Single edits to a minibinder against an SRPBCC family protein

The target is an SRPBCC family protein from Polyangiaceae.

Target sequence: MDEVHVNVYIHAPVARVFEIVSDHESFMRAEDGTRTKLVRPGTAERNGLGALREVQVRSGIRGLEEITAFERPSSFAYRLRETTLPIRHHGGLLRFIPRGEGTQVDWSSRFEVTLPLVARPVEILTRQITKVAFSEMLFVAKARLEAEPR

Starting binder sequence: ESEFMKEFKRLFNKIMKTLDEELIKELAKNASDHAEKNGRFSKEDAFTILDMAGLIIDKLVEKDKERLN

A model of the two together, with the target as the first chain:
Amino acid sequence: MDEVHVNVYIHAPVARVFEIVSDHESFMRAEDGTRTKLVRPGTAERNGLGALREVQVRSGIRGLEEITAFERPSSFAYRLRETTLPIRHHGGLLRFIPRGEGTQVDWSSRFEVTLPLVARPVEILTRQITKVAFSEMLFVAKARLEAEPR
Amino acid sequence: ESEFMKEFKRLFNKIMKTLDEELIKELAKNASDHAEKNGRFSKEDAFTILDMAGLIIDKLVEKDKERLN
Repeated sequence: MDEVHVNVYIHAPVARVFEIVSDHESFMRAEDGTRTKLVRPGTAERNGLGALREVQVRSGIRGLEEITAFERPSSFAYRLRETTLPIRHHGGLLRFIPRGEGTQVDWSSRFEVTLPLVARPVEILTRQITKVAFSEMLFVAKARLEAEPR
Repeated sequence: ESEFMKEFKRLFNKIMKTLDEELIKELAKNASDHAEKNGRFSKEDAFTILDMAGLIIDKLVEKDKERLN
């Protein structure tokens, strides 16, 4: 079992941070890279419980993630239901904790590599790249939220 | 192109020829060190890193299948 854990402080109210980070198609999208499509809206909220997001990177890596818990504005969880990667995903969780005038965002994900002979180098690459990707996505949101004039 | 990305691509090309685990460890460490020092990658660099890591993983998977056959 492998786990990635990332923490970022964003100087913005928790409700605004949650709104930006839980906007799946906007938060997990870039012009030249990762594309995210909401292939099924949530049952109560579009981005909430039961929502199904398809993430695709230009290299052909794909993932289909279901939102499995959604507690606005404090947390949401997801499970990777399908992927082209040789991993078994056990869950992802984002928590949004008010801290002073800002918000601490904690993002964790648990997985294991399913390959018998090359698991260790794949684990190393997957853990490091996931940490970088999570940090970069949260940093982009941080820059947007902290630059807002209101 | 940054010196970090030049070195990253140099290691990537070597890894694609050899699948050397020590080079994979070096590539991962260099990315981690760069992120810690600079706080983030540019959006374009991050996606290039993710694409290249995916290609390495694909190659490792194929090697694993060949050994089992």

All structures and outcomes here are computed rather than measured, with each effect judged by comparing predicted interfaces.

The first candidate carries L50W, in the binder's third helix, where Leu50 rests against target Ile129. What is the expected affinity change? None to speak of. Trp50 reaches target Asp32, Val57 and Ile61 as well as Ile129, and binder Asp64 gains a hydrogen bond to the backbone of target Val118. There seems to be room for the large ring but no reward for it, so the starting design remains the baseline.

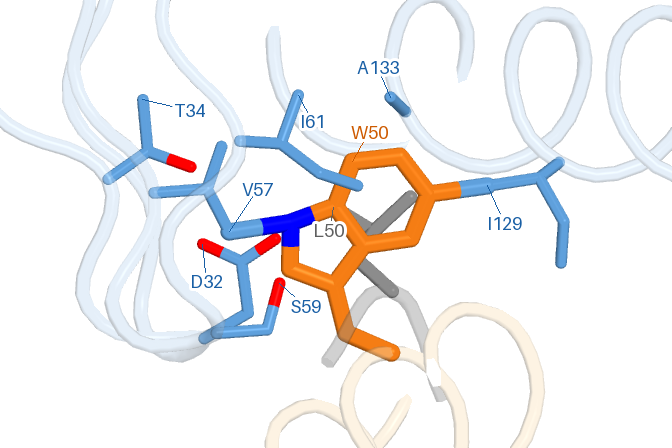
L50W near target Asp32, Val57, Ile61 and Ile129, with the old side chain in gray, the new one in orange and target residues in blue. Here and below, any dashes link polar atoms that lie close in one sampled model; the text follows the consensus of the predictions, so the two can differ.

Glu21, in the binder's second helix, touches target Pro121. Is E21W predicted to make the binder stick better? No, predicted binding gets worse. The candidate cannot be placed reliably on the target, so there are no new contacts to explain the loss.

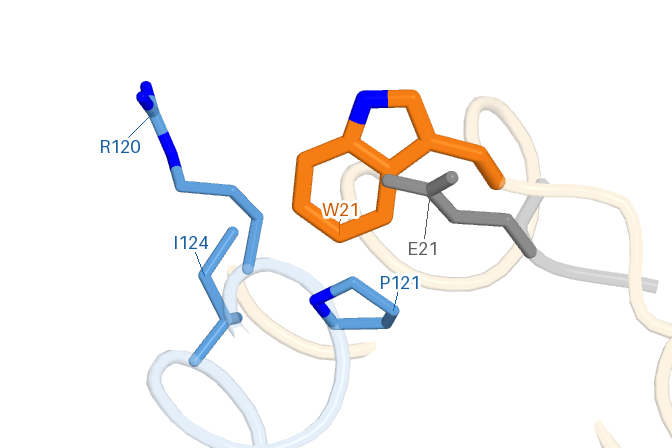
E21W beside target Arg120, Pro121 and Ile124.

Asp64, in the binder's third helix, lies against Leu117 and Val118 in a target loop and hydrogen bonds to the Leu117 backbone. Is D64L a predicted gain-of-affinity edit? No, it reduces modelled affinity. The binding arrangement becomes uncertain. A leucine side chain cannot accept a hydrogen bond, which suggests that hydrophobic contact alone is not enough at this loop.

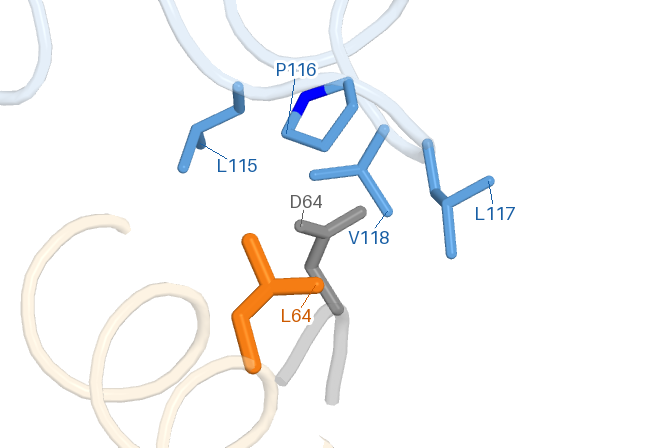
D64L with target Leu115, Pro116, Leu117 and Val118.

Ile49, also in the binder's third helix, has no consistent contact with the target. How is affinity expected to change with I49E? It falls sharply. No dependable complex emerges, so the cause is unclear. One possibility is that isoleucine supports the binder's own fold in a spot where a charge is costly.

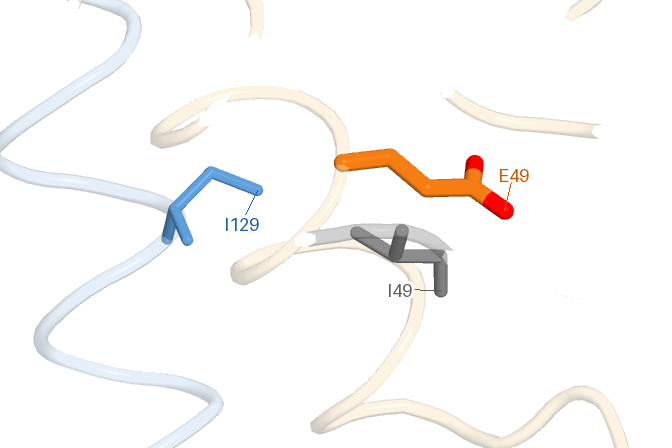
I49E, with the variant laid onto the earlier design's pose, near target Ile129.

Binder Leu60 nestles among target Val118, Pro121 and Val122. Does L60T improve modelled binding? No, it weakens it. The binder's position is no longer well defined. Threonine is shorter and more polar than leucine, and probably covers this hydrophobic patch less well.

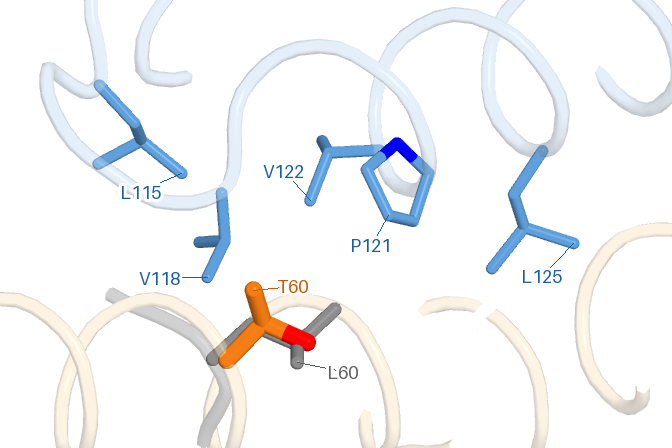
L60T among target Leu115, Val118, Pro121, Val122 and Leu125.

Phe47, in the binder's third helix, makes no lasting target contact in the baseline. Is F47D expected to gain affinity? No, predicted affinity is about the same. Asp47 sits near target Asp32 and Glu136, which share its negative charge, but any repulsion appears too weak to matter. The baseline is still the starting design.

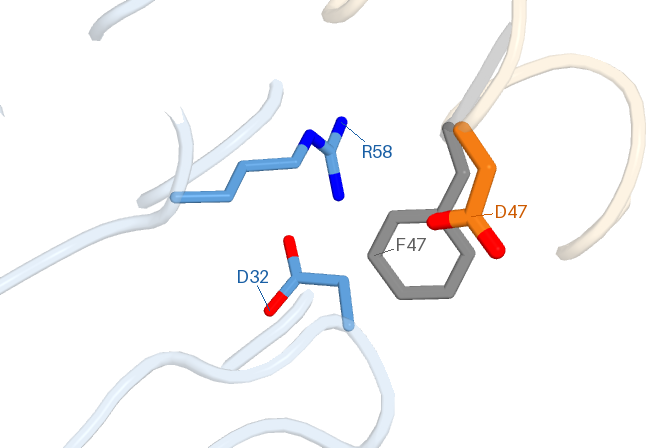
F47D, with the old binder laid onto the new pose, near target Asp32 and Arg58.

Gly54 lies within the binder's third helix and has no regular partner on the target. What is the expected affinity change for G54T? A large increase. Thr54 hydrogen bonds to target Ser59 and fits against both Ser59 and Ile61, while binder Ala46 comes into contact with target Glu136. Threonine likely suits this mixed site by offering a hydroxyl to the serine and a methyl group to the isoleucine. Replacing a flexible glycine may also steady the helix. G54T joins the baseline.

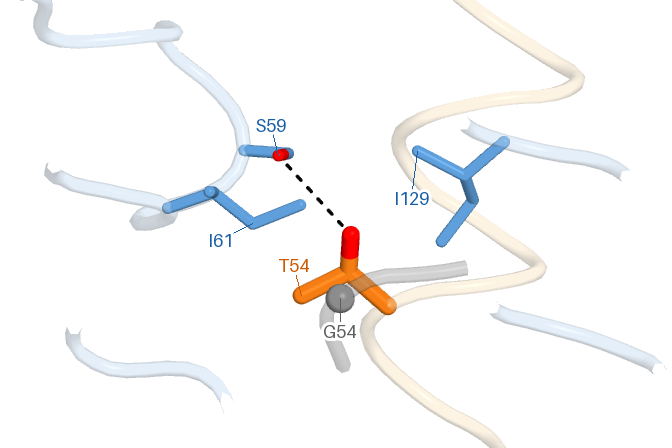
G54T with target Ser59, Ile61 and Ile129.

In this new baseline, binder Leu60 still meets target Val118, Pro121 and Val122. Is L60F predicted to tighten binding? No, predicted binding is much worse. Phe60 keeps Val118 and Pro121 but loses Val122, and binder Glu21, Ala46 and Ile57 part from target Arg120, Glu136 and Pro86, respectively. Since threonine also fares poorly here, the patch seems to need leucine's shape as well as its hydrophobicity.

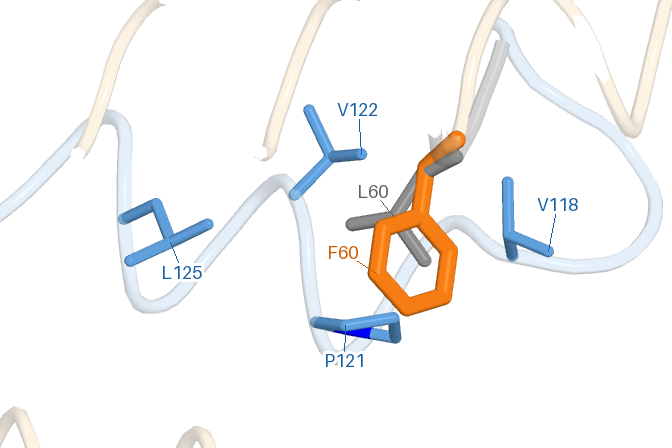
L60F against target Val118, Pro121, Val122 and Leu125.

Next along the helix, binder Val61 touches target Leu115. Is V61F a gain-of-affinity edit in the predictions? No, it greatly reduces computed affinity. The candidate has no trustworthy placement from which to read contacts, though a rigid ring may be too bulky for the space beside the target loop.

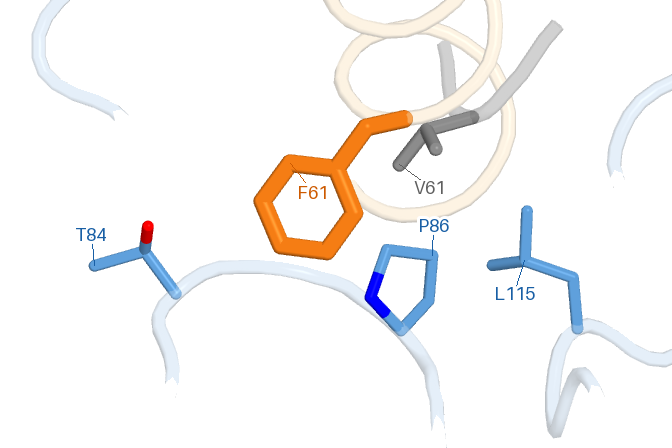
V61F near target Thr84, Pro86 and Leu115.

With Thr54 in place, binder Asp64 contacts target Leu115 and Val118. What should D64E do to predicted affinity? It raises it. Glu64 lies along target Leu115, Pro116, Leu117 and Val118 and hydrogen bonds to the backbone of Leu117 and Val118. Binder Ile57 also picks up target Leu85, and binder Val61 picks up target Pro86. The extra methylene probably brings the carboxylate within easier reach of the loop's backbone NH groups. D64E is carried forward with G54T.

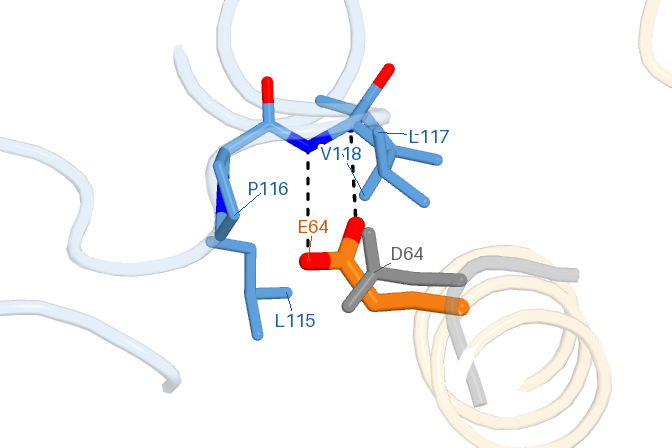
D64E alongside target Leu115, Pro116, Leu117 and Val118.

Binder Leu50 now leans on target Ile129 and Val132. Does L50F make the modelled binder hold on better? No, predicted binding gets worse. Phe50 retains only Ile129. The hydrogen bond from binder Thr54 to target Ser59 disappears, as do the contacts of binder Glu21 with target Pro121 and binder Ile57 with target Leu85. Size alone is a poor explanation, because the larger tryptophan is tolerated in the starting design. The ring may fit badly beside Thr54, which that design lacks.

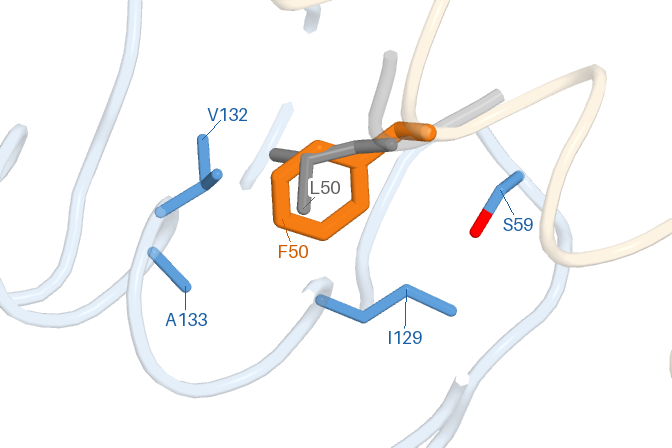
L50F with target Ser59, Ile129, Val132 and Ala133.

Binder Glu64 spans the target loop from Leu115 to Val118 and bonds to its backbone. Is E64P predicted to gain affinity? No, computed affinity drops steeply. Pro64 has no stable hold on the target, and the binder shifts. Its Ile49 meets target Ile129, while its Glu21 leaves target Arg120 and Pro121 and its Ile24 leaves target Leu125. Proline removes the carboxylate and probably distorts the helix too, since it lacks a backbone NH.

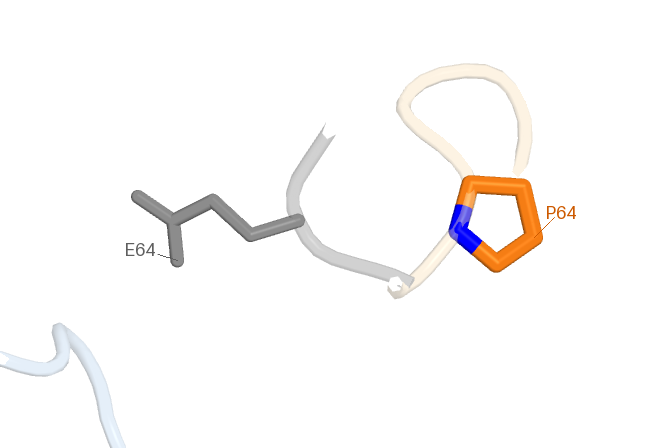
E64P, with the old binder laid onto the new pose and no target residue close enough to be drawn.

Ser32, in the binder's second helix, only grazes target Gln128. What is the expected affinity change for S32D? An increase. The binder's new Asp32 hydrogen bonds to Gln128 and forms a salt bridge with target Lys131. Binder Ile24 gains contact with target Ile124, although binder Val61 eases away from target Pro86. The acid likely helps by complementing the amide and the positive charge on this stretch of target helix. S32D enters the baseline alongside G54T and D64E.

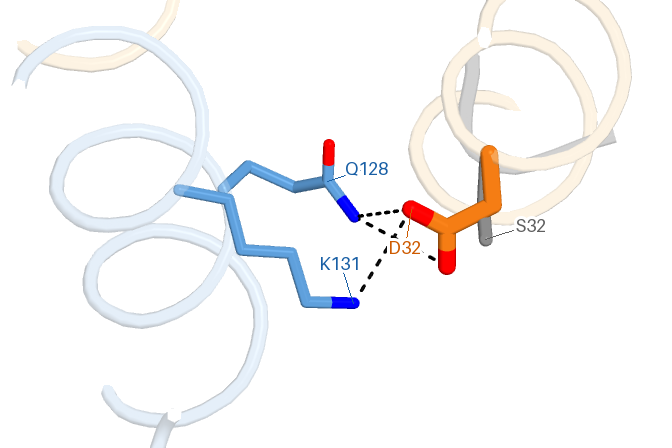
S32D facing target Gln128 and Lys131.

Binder Glu21 sits against target Arg120 and Pro121. Is E21Y expected to make the binder stick better? No, predicted binding stays roughly where it was. Tyr21 keeps those partners and adds target Ile124, and binder Lys25 no longer sits close to the similarly charged Arg120. However, binder Ile24 loses Ile124, so gains and losses may cancel. The contacts do not show why tyrosine is tolerated here when tryptophan, in the starting design, is not. Glu21 stays.

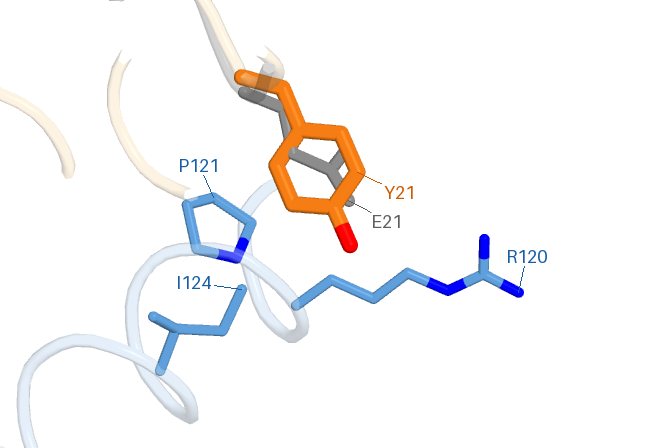
E21Y beside target Arg120, Pro121 and Ile124.

Binder Val61 now just brushes target Pro86 and Leu115. Is V61L a predicted gain-of-affinity edit? No, modelled affinity is essentially unchanged. Leu61 settles against Leu115, and binder Asp32 gains a salt bridge to target Arg127. In exchange, binder Ile24 and Phe47 lose target Pro121 and Ala30, respectively, and binder Thr54 loses its hydrogen bond to target Ser59. The site appears to accept a modest aliphatic side chain more readily than phenylalanine. The baseline keeps Val61.

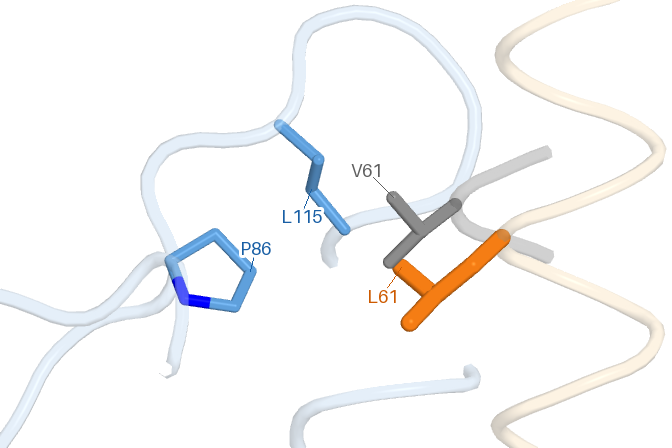
V61L near target Pro86 and Leu115.

E64K reverses the charge of binder Glu64, which runs along target Leu115 to Val118 and hydrogen bonds to that loop. Which way is affinity expected to move? Downward. Lys64 still touches target Leu115, Pro116 and Val118, but the backbone hydrogen bonds are gone. Binder Phe47 also loses target Ala30, and binder Thr54 its bond to target Ser59. Like leucine and proline, lysine has no side-chain acceptor, which supports the idea that this loop needs one.

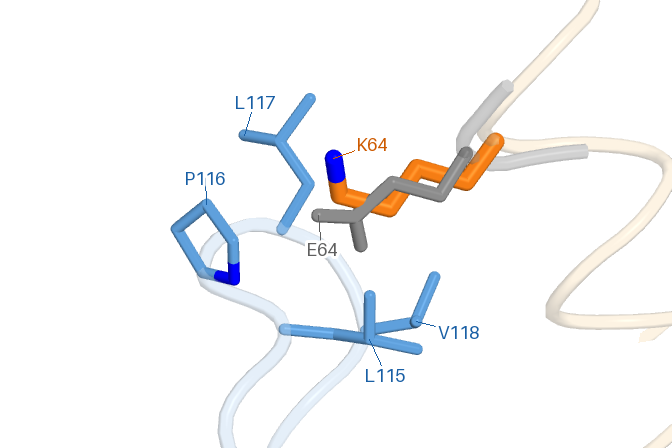
E64K with target Leu115, Pro116, Leu117 and Val118.

Ala28, in the binder's second helix, contacts target Gln128. Does A28T strengthen predicted binding? No, it stays about level. Thr28 keeps Gln128 and reaches target Ile124, while binder Ile24 loses target Pro121. This looks like an even trade, and the edit is not kept.

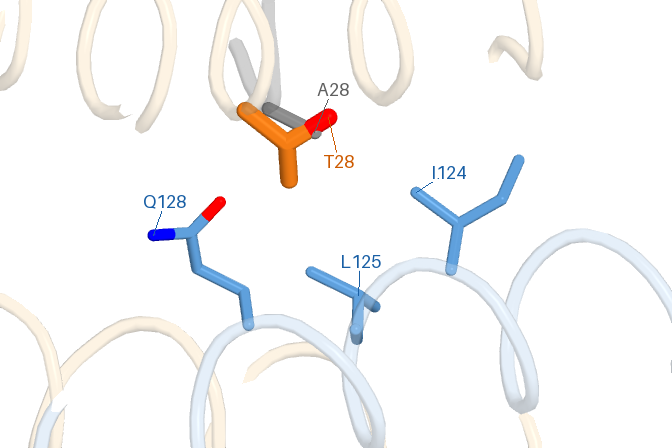
A28T near target Ile124, Leu125 and Gln128.

In the current baseline, binder Phe47 lies across a target loop at Ala30, Glu31 and Asp32. Is F47M expected to gain affinity? No, computed affinity hardly moves. Met47 keeps target Glu31 and Asp32, and binder Ile57 gains target Val122. Binder Ile24 loses target Pro121, binder Asp51 its salt bridge to target Arg58, and binder Thr54 its hydrogen bond to target Ser59. With aspartate also tolerated earlier, position 47 seems undemanding. Phe47 remains.

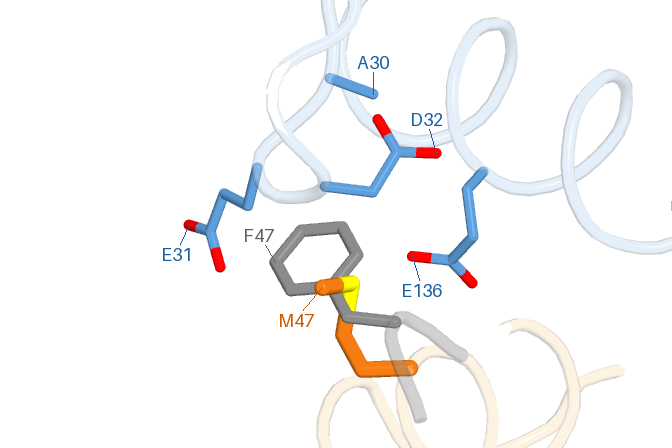
F47M with target Ala30, Glu31, Asp32 and Glu136.

Binder Asp32 hydrogen bonds to target Gln128 and pairs with the charge of target Lys131. Is D32Y predicted to make the binder stick better? No, modelled binding is far worse. Tyr32 touches Lys131 but makes neither polar interaction. Binder Ala28, Phe47 and Thr54 also lose contact with target Gln128, Ala30 and Ile61, respectively. Losing the charge pair probably costs directly, and the bulky ring may unsettle the wider fit.

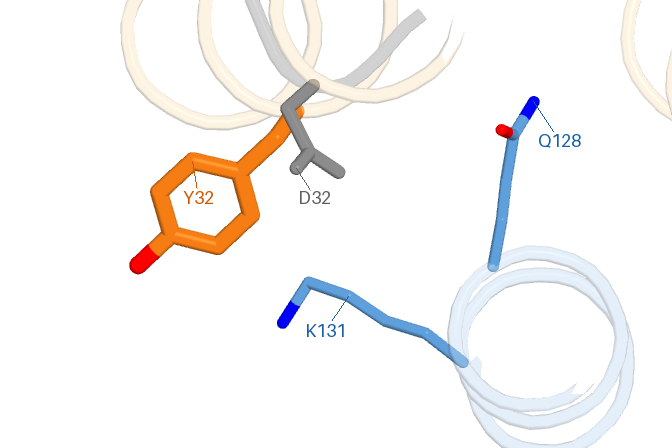
D32Y facing target Gln128 and Lys131.

The best design overall carries S32D, G54T and D64E. It ranks far above the starting design in predicted binding, and its interface is modelled with confidence.

Final binder sequence: ESEFMKEFKRLFNKIMKTLDEELIKELAKNADDHAEKNGRFSKEDAFTILDMATLIIDKLVEKEKERLN

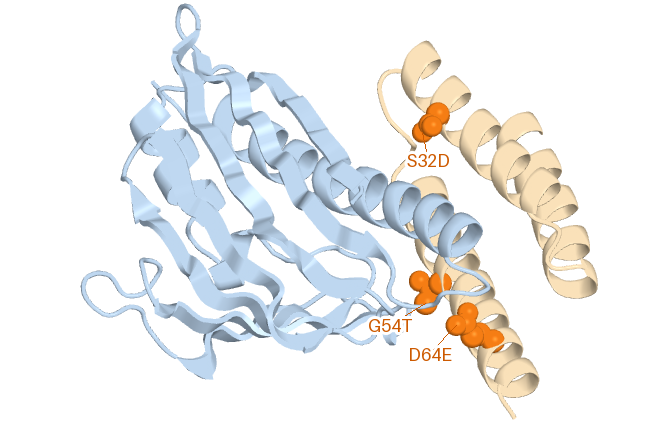
The whole final complex, with the target in pale blue, the binder in pale orange and the side chains that differ from the start as orange spheres.

For this target, the predictions favor a hydrophobic center surrounded by well-matched polar groups. In the center, binder Ile24, Leu50, Ala53, Ile56, Ile57 and Leu60 cover the target helix bearing Pro121, Val122, Leu125 and Ile129. Leucine is the best of the residues tried at binder position 60, neither aromatic residue improves on it at 50, and valine or leucine suits 61.

Around that center, the predictions favor threonine at binder position 54 for target Ser59 and Ile61, glutamate at binder position 64 for the backbone of target Leu117 and Val118, and aspartate at binder position 32 for target Gln128 and Lys131. Binder Arg40, Lys43 and Asp51 form modelled salt bridges with target Glu136, Glu31 and Arg58, respectively, though no candidate edits them.

On the binder, the predictions argue against phenylalanine at 50, 60 or 61, tryptophan at 21, tyrosine at 32, threonine at 60, glutamate at 49, and any of the tested replacements that remove the acid at 64. Positions 28 and 47 tolerate the edits tried without gaining from them. Touching more of the target is not enough by itself: the predicted gains come from side chains with the reach and chemistry to pair with a particular polar group.